# Reshaping a nanobody against a Cupriavidus DUF2591 protein

The starting design is a 125-residue nanobody that sits against the loops and strands of a DUF2591 domain-containing protein from Cupriavidus. Every structure and binding outcome here comes from a prediction model, not from measurement.

Target sequence: MKVSELQEGLLDYWVAKALGDREISMRDGKCESRFHPDFDFHLFSPTVAWHEAGPIIQANNIQIGPPTGAVHRYGGPNAGWGPSGFWSACTWHAGVDGKRAFGHDKDSPLVAAMRCYVMLKFGREVPEVTQ

Starting nanobody: QVQLVESGGGVVQPGRSLRLSCAASGSIDNIVEMGWYRQAPGKQRELVASILVDTSDTNYADSVKGRFTISRDNSKNTMYLQMNSLKPEDTAVYYCYALVEYEDSKGNINLYDYWGQGTQVTVSS

In silico complex, binder last:
């Protein structure tokens, strides 16, 4: 399954897997997690919750850019240095595949950033989830 | 390297339709995004529409929503812009672009943009 296609709770799931420090449970298409068997599961949604995404973004030096629509510079083929109609994210850290990670999303900087993080940790594709 | 060739521009009356094409060739396996910008005389180049290759997600400028549709034919590596209900303010040179994942000389993977030469669209009575 391509990382670029991950959405919502499934994307949150792979972010939790990439962190590798918690137990994960899927409930009603939502990712829940806990740090120890003695604790309850709680919603884990870095794709919508800035307080969960922020530490991941900071720790991995993830750069986030808005869509380049109205702010795009004009000047011919060599003047546009990063046109994108989507929220974009990238990092200079080499991923597990030795390649630079990136992510895009139509509406959400957090989705773009979390796709970038999952790509950083797992490469371009992840296993199909057989739960 | 990626090469982009636009076609389908022309002169039409208001309310009519045109379909632009952008054919991609070269090192096309790593294209992440394709889209269209336009530039009217004396104005800045503006985003018209974009499509993500992997998801087919689309985005549109507010001025064209509901009138223009971007699409892609994976078998031909060709992107289309269907432009309906054309208005005089749509008159511009339309440029296709592609955002490509590209390995630099240090082995790092970067995103780089490629542009076509442009095709003129004129909407006049």
């Amino acid at each position: 399954m391509k990382v670029s296609e991950l959405q919502e709770g499934l994307l949150d799931y792979w972010v939790a897997k990439a962190l590798g420090d918690r137990e994960i449970s899927m409930r009603d298409g939502k990712c829940e997690s806990r740090f120890h068997p003695d604790f309850d599961f709680h919603l884990f949604s870095p794709t919508v919750a800035w307080h969960e995404a922020g530490p991941i973004i900071q720790a991995n030096n993830i750069q986030i850019g808005p869509p380049t629509g109205a702010v795009h510079r004009y000047g011919g083929p060599n003047a546009g240095w990063g046109p994108s109609g989507f929220w974009s994210a990238c990092t200079w850290h080499a991923g597990v595949d030795g390649k630079r990670a990136f992510g895009h999303d139509k509406d959400s900087p957090l989705v773009a950033a979390m796709r970038c993080y999952v790509m950083l940790k797992f490469g371009r594709e992840v296993p199909e989830v057989t739960q | 390297q990626v090469q982009l060739v636009e076609s389908g521009g022309g002169v039409v009356q208001p309310g009519r339709s045109l379909r632009l094409s952008c054919a991609a060739s070269g090192s096309i396996d790593n294209i992440v995004e394709m889209g269209w910008y336009r530039q009217a005389p004396g104005k800045q180049r503006e985003l018209v529409a974009s499509i993500l290759v992997d998801t087919s997600d689309t985005n549109y400028a507010d001025s064209v929503k509901g009138r223009f549709t971007i699409s892609r034919d994976n078998s031909k590596n060709t992107m289309y812009l269907q432009m309906n209900s054309l208005k005089p303010e749509d008159t511009a040179v339309y440029y296709c672009y592609a955002l490509v994942e590209y390995e630099d000389s240090k082995g790092n993977i970067n995103l780089y943009d490629y542009w076509g030469q442009g095709t003129q669209v004129t909407v006049s009575s």

Numbering runs sequentially along each chain, with no antibody scheme. The nanobody's CDR1 and CDR2 gather around the target's Phe86, with CDR2 also reaching Lys2, Ser4 and Lys106. CDR3 lies along the target's Lys99, Arg100, Phe102 and Arg124, while the framework's Tyr37 and Trp115 rest on the target's Pro83.

Each variant changes the nanobody and is compared with the baseline, the best design so far.

1. Asn110Gln and Asp113Glu lengthen two CDR3 side chains. Asn110 hydrogen-bonds to the target's Arg100, and Asp113 rests against its Pro83. The bottom line is poorer predicted binding. The model cannot place this variant reliably. Both changes preserve the chemistry, so the extra reach may be the problem, though either could be responsible.

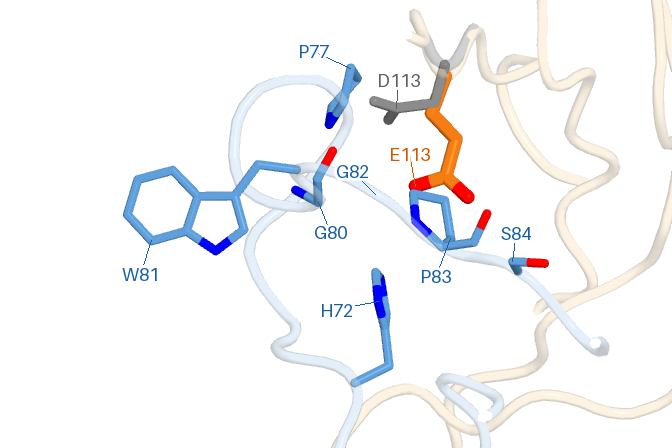
Asp113Glu overlaid on the baseline pose near the target's Gly82 and Pro83, with the old side chain gray, the new one orange and target residues blue. Each close-up shows one of several predicted models, with close polar atoms joined by dashes; some don't hold up in repeat predictions, and the text doesn't count them.

2. Asn30Asp adds a charge at a CDR1 position with no steady target contact, and Asp57Ser removes one in CDR2, near the target's Asp105. Predicted affinity turns out lower. No dependable pose emerges, and the contacts don't explain why, since separating like charges would ordinarily help.

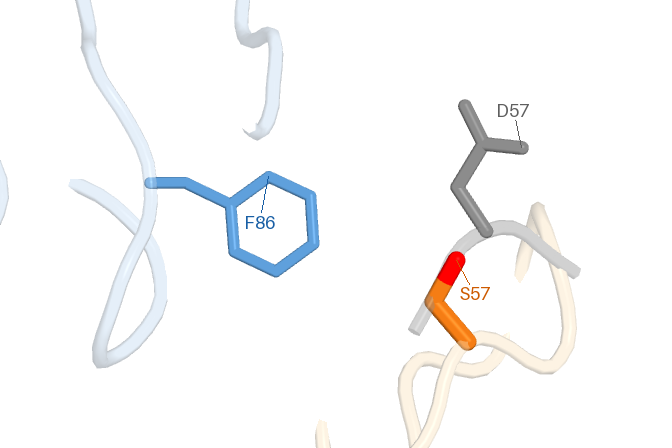
Asp57Ser, shown with the target's Phe86.

3. Next come Glu33Arg and Ile51Phe. In CDR1, Glu33 touches the target's Phe86 and hydrogen-bonds to its Ser84 and Gly85 backbone, while CDR2's Ile51 only grazes Phe86. Modelled binding goes down against the baseline. The placement is uncertain, but both replacements are larger and might crowd this patch.

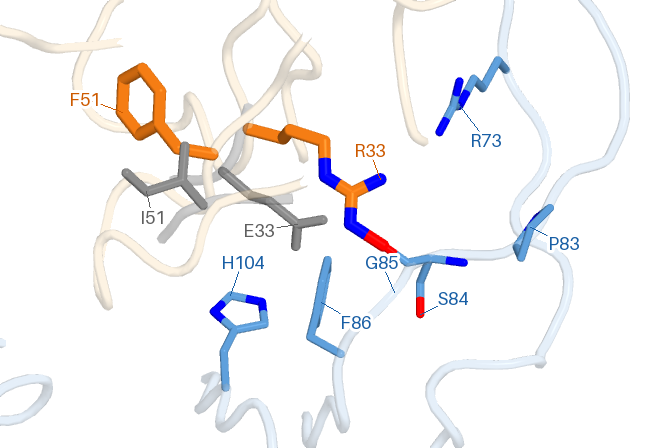
Glu33Arg and Ile51Phe beside the target's Ser84, Gly85 and Phe86.

4. Glu33Gln neutralizes the side chain bonded to the target's Ser84 and Gly85, and Asp57Ser again removes the charge near its Asp105. The result is poorer predicted binding, with no trustworthy pose. Variants 2 and 4 share Asp57Ser, which casts suspicion on it without isolating it.

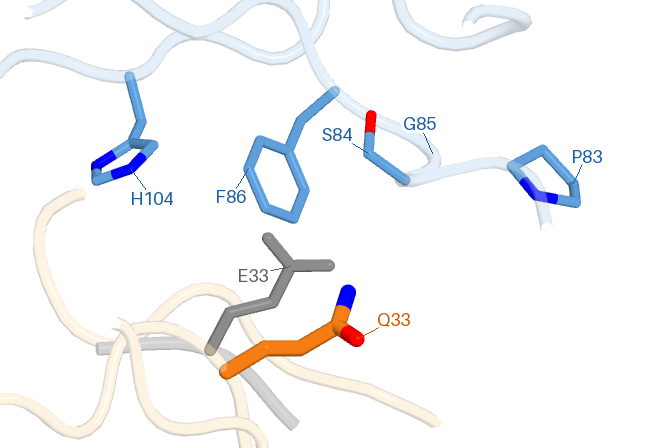
Glu33Gln near the target's Ser84, Gly85 and Phe86.

5. Leu52Asn alters a CDR2 residue nestled against the target's Phe86 and His104. Leu99Trp enlarges a CDR3 residue that just brushes the target's Pro83 and His104. Computed affinity comes out lower, and the model settles on no clear arrangement. Asparagine may be a poor partner for those rings, or tryptophan may lack room.

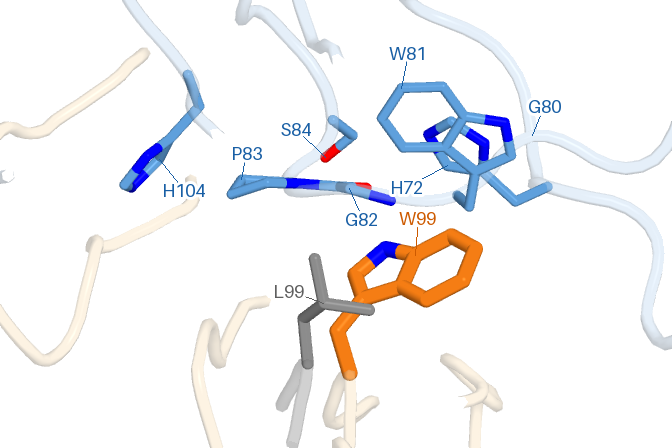
Leu99Trp among the target's Gly82, Pro83 and His104.

6. Asn59Phe and Ile109Tyr introduce two aromatic rings. CDR2's Asn59 touches the target's Phe86 and hydrogen-bonds to its Gly85 backbone, while CDR3's Ile109 leans on its Lys99. Predicted binding goes up. Phe59 gives up the hydrogen bond but covers Gly85 and Phe86, and Tyr109 keeps the Lys99 contact. Flat rings plausibly suit both a glycine-phenylalanine surface and a lysine's long stem, though the credit can't be divided. Both changes enter the baseline.

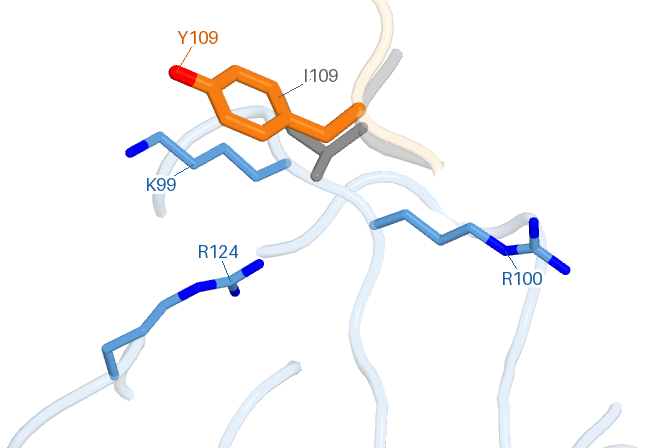
Ile109Tyr with the target's Lys99, Arg100 and Arg124.

7. Tyr109Leu removes the ring beside the target's Lys99. Asp113Glu extends a residue that now touches the target's Gly82 and Pro83 and forms a salt bridge with its Arg73. The upshot is much poorer predicted binding, without a reliable pose. Losing the ring is one possible cause, but Asp113Glu also appeared in variant 1.

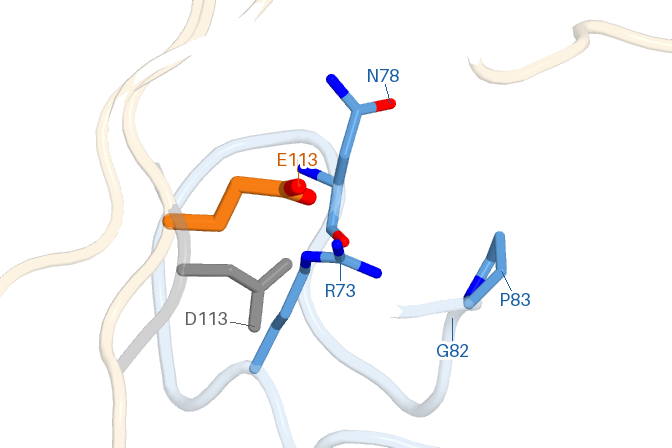
Asp113Glu near the target's Arg73, Gly82 and Pro83.

8. Thr58Tyr changes a CDR2 residue whose backbone hydrogen-bonds to the target's Lys106, and Tyr97Gln replaces a CDR3 ring lying against its Pro83. Expected affinity turns out lower. The backbone bond survives, but Gln97 only skims the target's Arg73, and the nanobody moves. Its Asp113 and Trp115 leave Pro83, and its Glu33 loses the Gly85 bond. Tyr97 may have been helping to hold this pose.

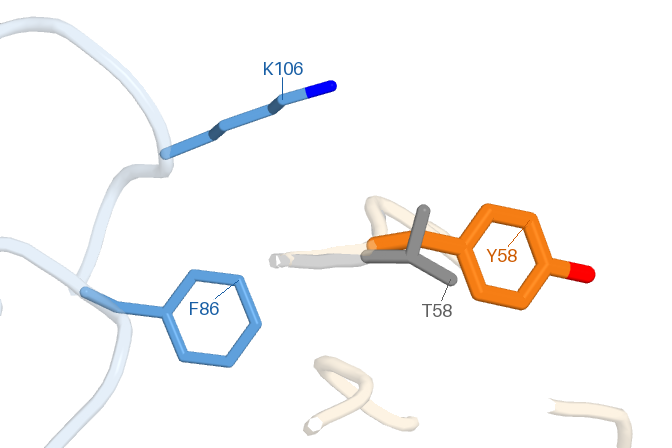
Thr58Tyr beside the target's Phe86 and Lys106.

9. Leu99Phe enlarges a residue in light contact with the target's Gly82 and His104, while Tyr109Ile restores the original side chain against its Lys99. Modelled binding drops far below the baseline, and no convincing complex forms. The variant may suffer from bulk at nanobody position 99, the missing tyrosine, or both.

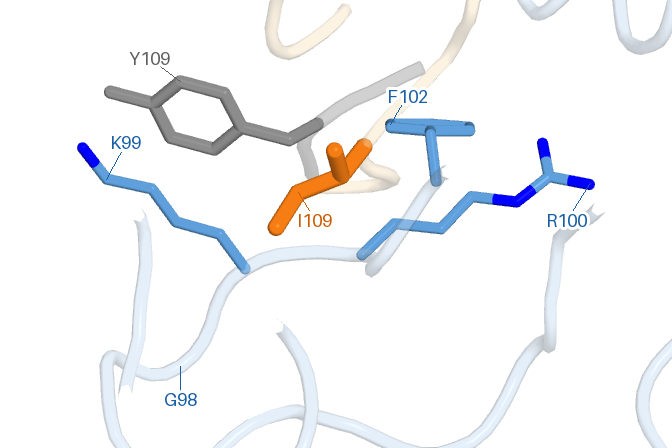
Tyr109Ile overlaid on the baseline pose by the target's Lys99, Arg100 and Phe102.

10. Asp57Pro replaces a residue near the target's Asp105 that now also touches its Lys106. Leu111Arg puts a positive charge where CDR3 meets the target's Phe102. The bottom line is far poorer predicted binding, with the pose unresolved. Proline could distort CDR2, and arginine may be unwelcome near a region already rich in positive charge.

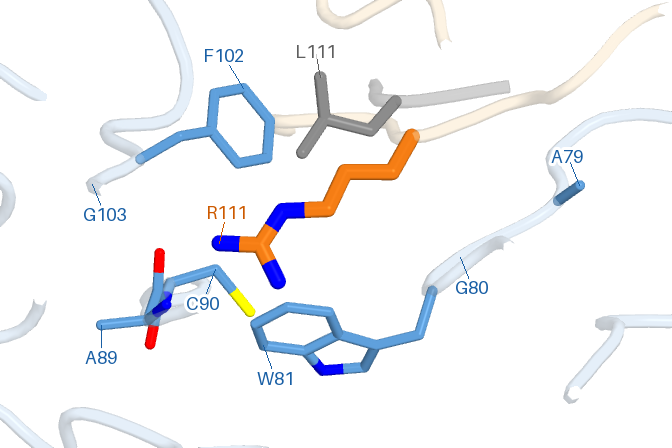
Leu111Arg overlaid on the baseline pose near the target's Trp81 and Phe102.

11. Asp57Asn neutralizes the residue beside the target's Asp105 and Lys106. Tyr112Asp swaps out a CDR3 ring that has no steady target contact. Predicted affinity ends up much lower, and the model finds no firm placement. The contacts offer little explanation, although the ring could be supporting CDR3's shape.

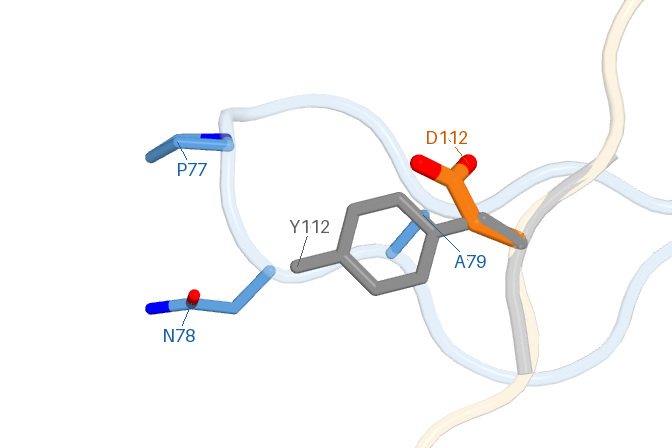
Tyr112Asp overlaid on the baseline pose near the target's Pro77, Asn78 and Ala79.

12. Val32Tyr enlarges a CDR1 residue now touching the target's His104, and Tyr109Glu places an acid by its Lys99. Computed binding is down relative to the baseline. Tyr32 reaches the target's Ser4, Phe102 and His104, hydrogen-bonding to the His104 backbone. Glu109, however, leaves Lys99 and only brushes the target's Arg100. The nanobody also loses the Glu33 bond to Gly85 and the Asp113 contact with Pro83. Those losses seem to outweigh the new contacts.

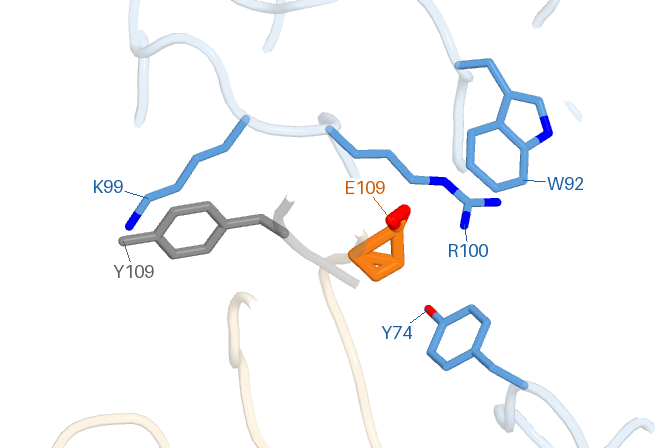
Tyr109Glu with the target's Lys99 and Arg100.

13. Asp54Pro replaces a CDR2 residue that forms a salt bridge with the target's Lys2 and a hydrogen bond with its Ser4. Leu99Asn makes the light contact with the target's Gly82 and His104 polar. Predicted binding is much poorer, and the pose is uncertain. Proline can make neither of Asp54's bonds, a likely cost.

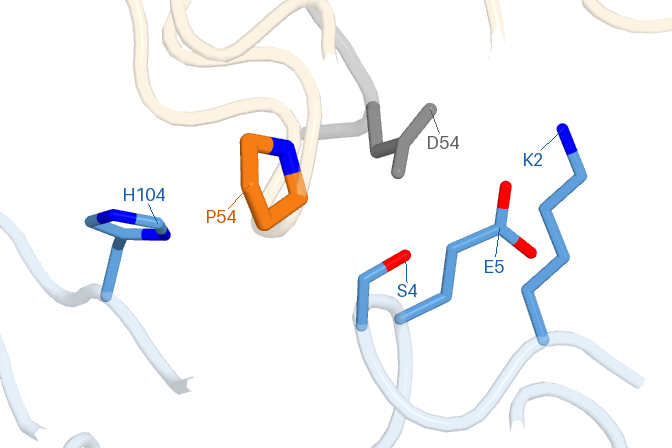
Asp54Pro near the target's Lys2, Ser4 and Glu5.

14. Asp54Leu puts a hydrophobic side chain at the target's Lys2 and Ser4, and Tyr97Gln again removes the ring from its Pro83. Expected affinity turns out far lower, with no credible pose. As in variant 13, losing aspartate's polar bonds could matter, but Tyr97Gln was also part of variant 8.

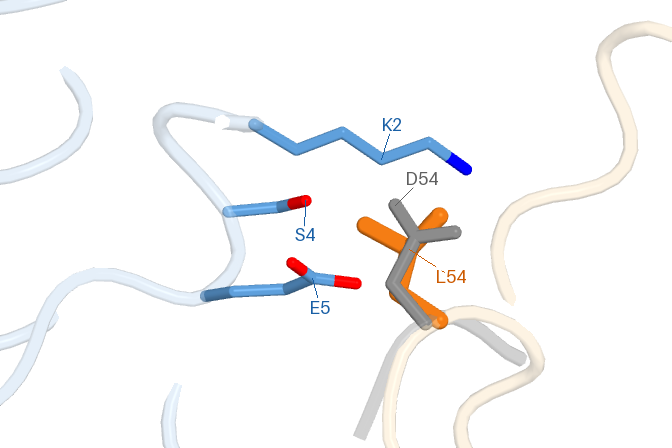
Asp54Leu overlaid on the baseline pose by the target's Lys2, Ser4 and Glu5.

15. Leu111Glu adds an acid against the target's Phe102. Asp113Phe removes one that touches the target's Gly82 and Pro83 and pairs with its Arg73. Modelled binding rises far above the baseline. Glu111 keeps the Phe102 contact and gains a hydrogen bond to the target's His104. Phe113 lies against Arg73 and Gly82, and the nanobody's Tyr114 now meets the target's Pro77. Glutamate seems to supply both a stem for packing and a polar tip, while the Arg73 salt bridge appears dispensable. Both changes are kept.

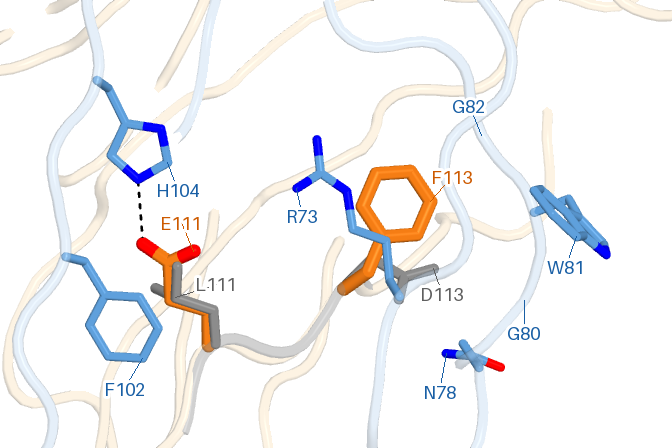
Leu111Glu and Asp113Phe with the target's Arg73, Gly82, Phe102 and His104.

16. Glu33Gln returns, this time with Tyr112Trp. In the current baseline, Glu33 rests on the target's Phe86, and Tyr112 on its Tyr74 and Gly75. The outcome is improved predicted binding. Gln33 lightly touches the target's Ser84, Phe86 and His104, and Trp112 sits on Gly75. The nanobody's Ser50 gains a hydrogen bond to the Ser84 backbone, while its Phe113 leaves Arg73 and Gly82. The gain may come from this resettling, and the contrast with variant 4 suggests that context matters for Glu33Gln. Both changes carry forward.

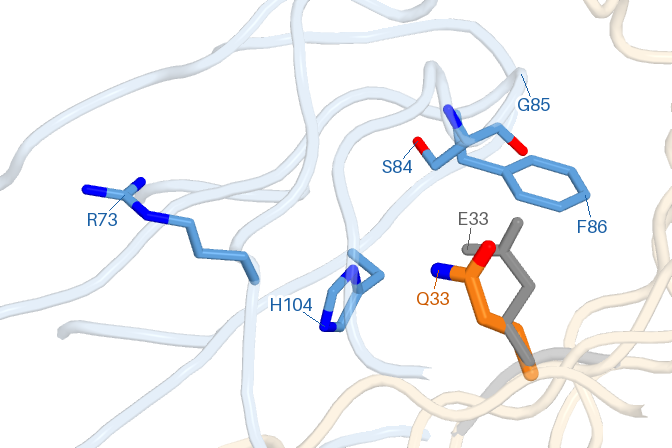
Glu33Gln among the target's Ser84, Phe86 and His104.

17. Tyr109Ile and Glu111Leu restore two starting residues. Tyr109 now spans the target's Lys99, Phe102 and Arg124, while Glu111 touches its Phe102 and hydrogen-bonds to its His104. Predicted affinity comes out much lower. Both replacements reach only Phe102, and the nanobody's Val32 loses His104. Hydrophobic contact alone seems insufficient here, though the two reversions can't be weighed separately.

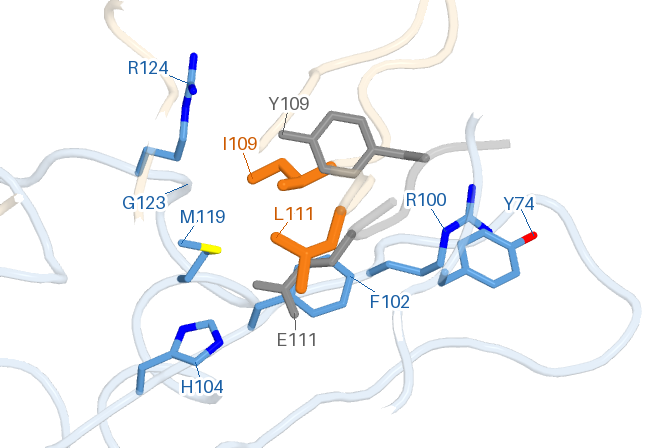
Tyr109Ile and Glu111Leu near the target's Phe102, His104 and Arg124.

18. Asp57Asn removes the charge beside the target's Asp105 and Lys106, and Tyr109Arg replaces the ring spanning its Lys99, Phe102 and Arg124. Computed binding falls against the baseline. Asn57 still touches Lys106. Arg109 keeps Lys99 and Phe102, forms a salt bridge with the target's Asp97 and hydrogen-bonds to its Arg100 backbone. But it also brings positive charge close to Lys99 and Arg124, and the nanobody's Glu101 loses its contact with Phe102. Repulsion may offset the new bonds.

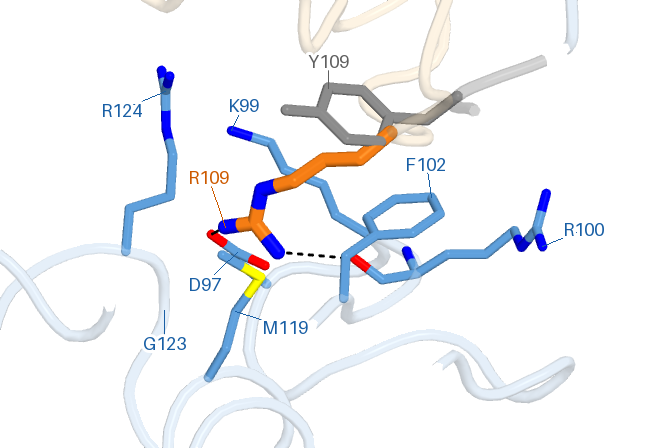
Tyr109Arg among the target's Asp97, Lys99, Phe102 and Arg124.

The best design overall is variant 16, carrying Glu33Gln, Asn59Phe, Ile109Tyr, Leu111Glu, Tyr112Trp and Asp113Phe. It is predicted to bind far better than the start, and its interface is modelled with confidence.

Final nanobody: QVQLVESGGGVVQPGRSLRLSCAASGSIDNIVQMGWYRQAPGKQRELVASILVDTSDTFYADSVKGRFTISRDNSKNTMYLQMNSLKPEDTAVYYCYALVEYEDSKGNYNEWFYWGQGTQVTVSS

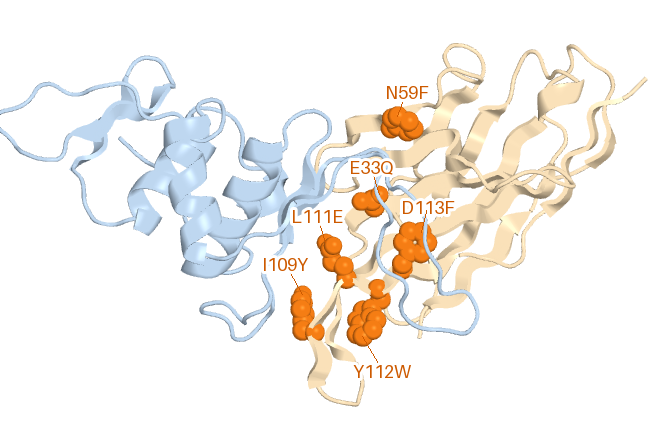
The final complex, with the target pale blue, the nanobody pale orange and side chains that differ from the start as orange spheres.

So what does this target want? Since changes always came in pairs, the lessons for individual positions are inferences. In CDR3, the predictions favor tyrosine at 109 across the target's Lys99, Phe102 and Arg124, and glutamate at 111 against its Phe102 and His104. The nanobody's Glu101 and Asn110 add polar links to the target's Arg124 and Arg100. Aromatic residues are favored at nanobody positions 112 and 113, although Phe113 ends up without a steady target contact.

In CDR2, the predictions favor Leu52 and Phe59 around the target's Phe86, Ser50 bonded to its Ser84 backbone, and Asp54 paired with its Lys2 and Ser4. The framework's Tyr37, Leu47 and Trp115 complete the interface along the target's loop from Ala79 to Ser84.

The predictions argue against aliphatic or charged side chains at nanobody position 109, arginine at 33 or 111, and glutamate at 113. They also favor leaving the nanobody's Asp54, Asp57, Tyr97 and Leu99 alone. Every variant that replaced one of them fared worse in the model, even though Asp57 sits near a like charge and Leu99 hardly meets the target.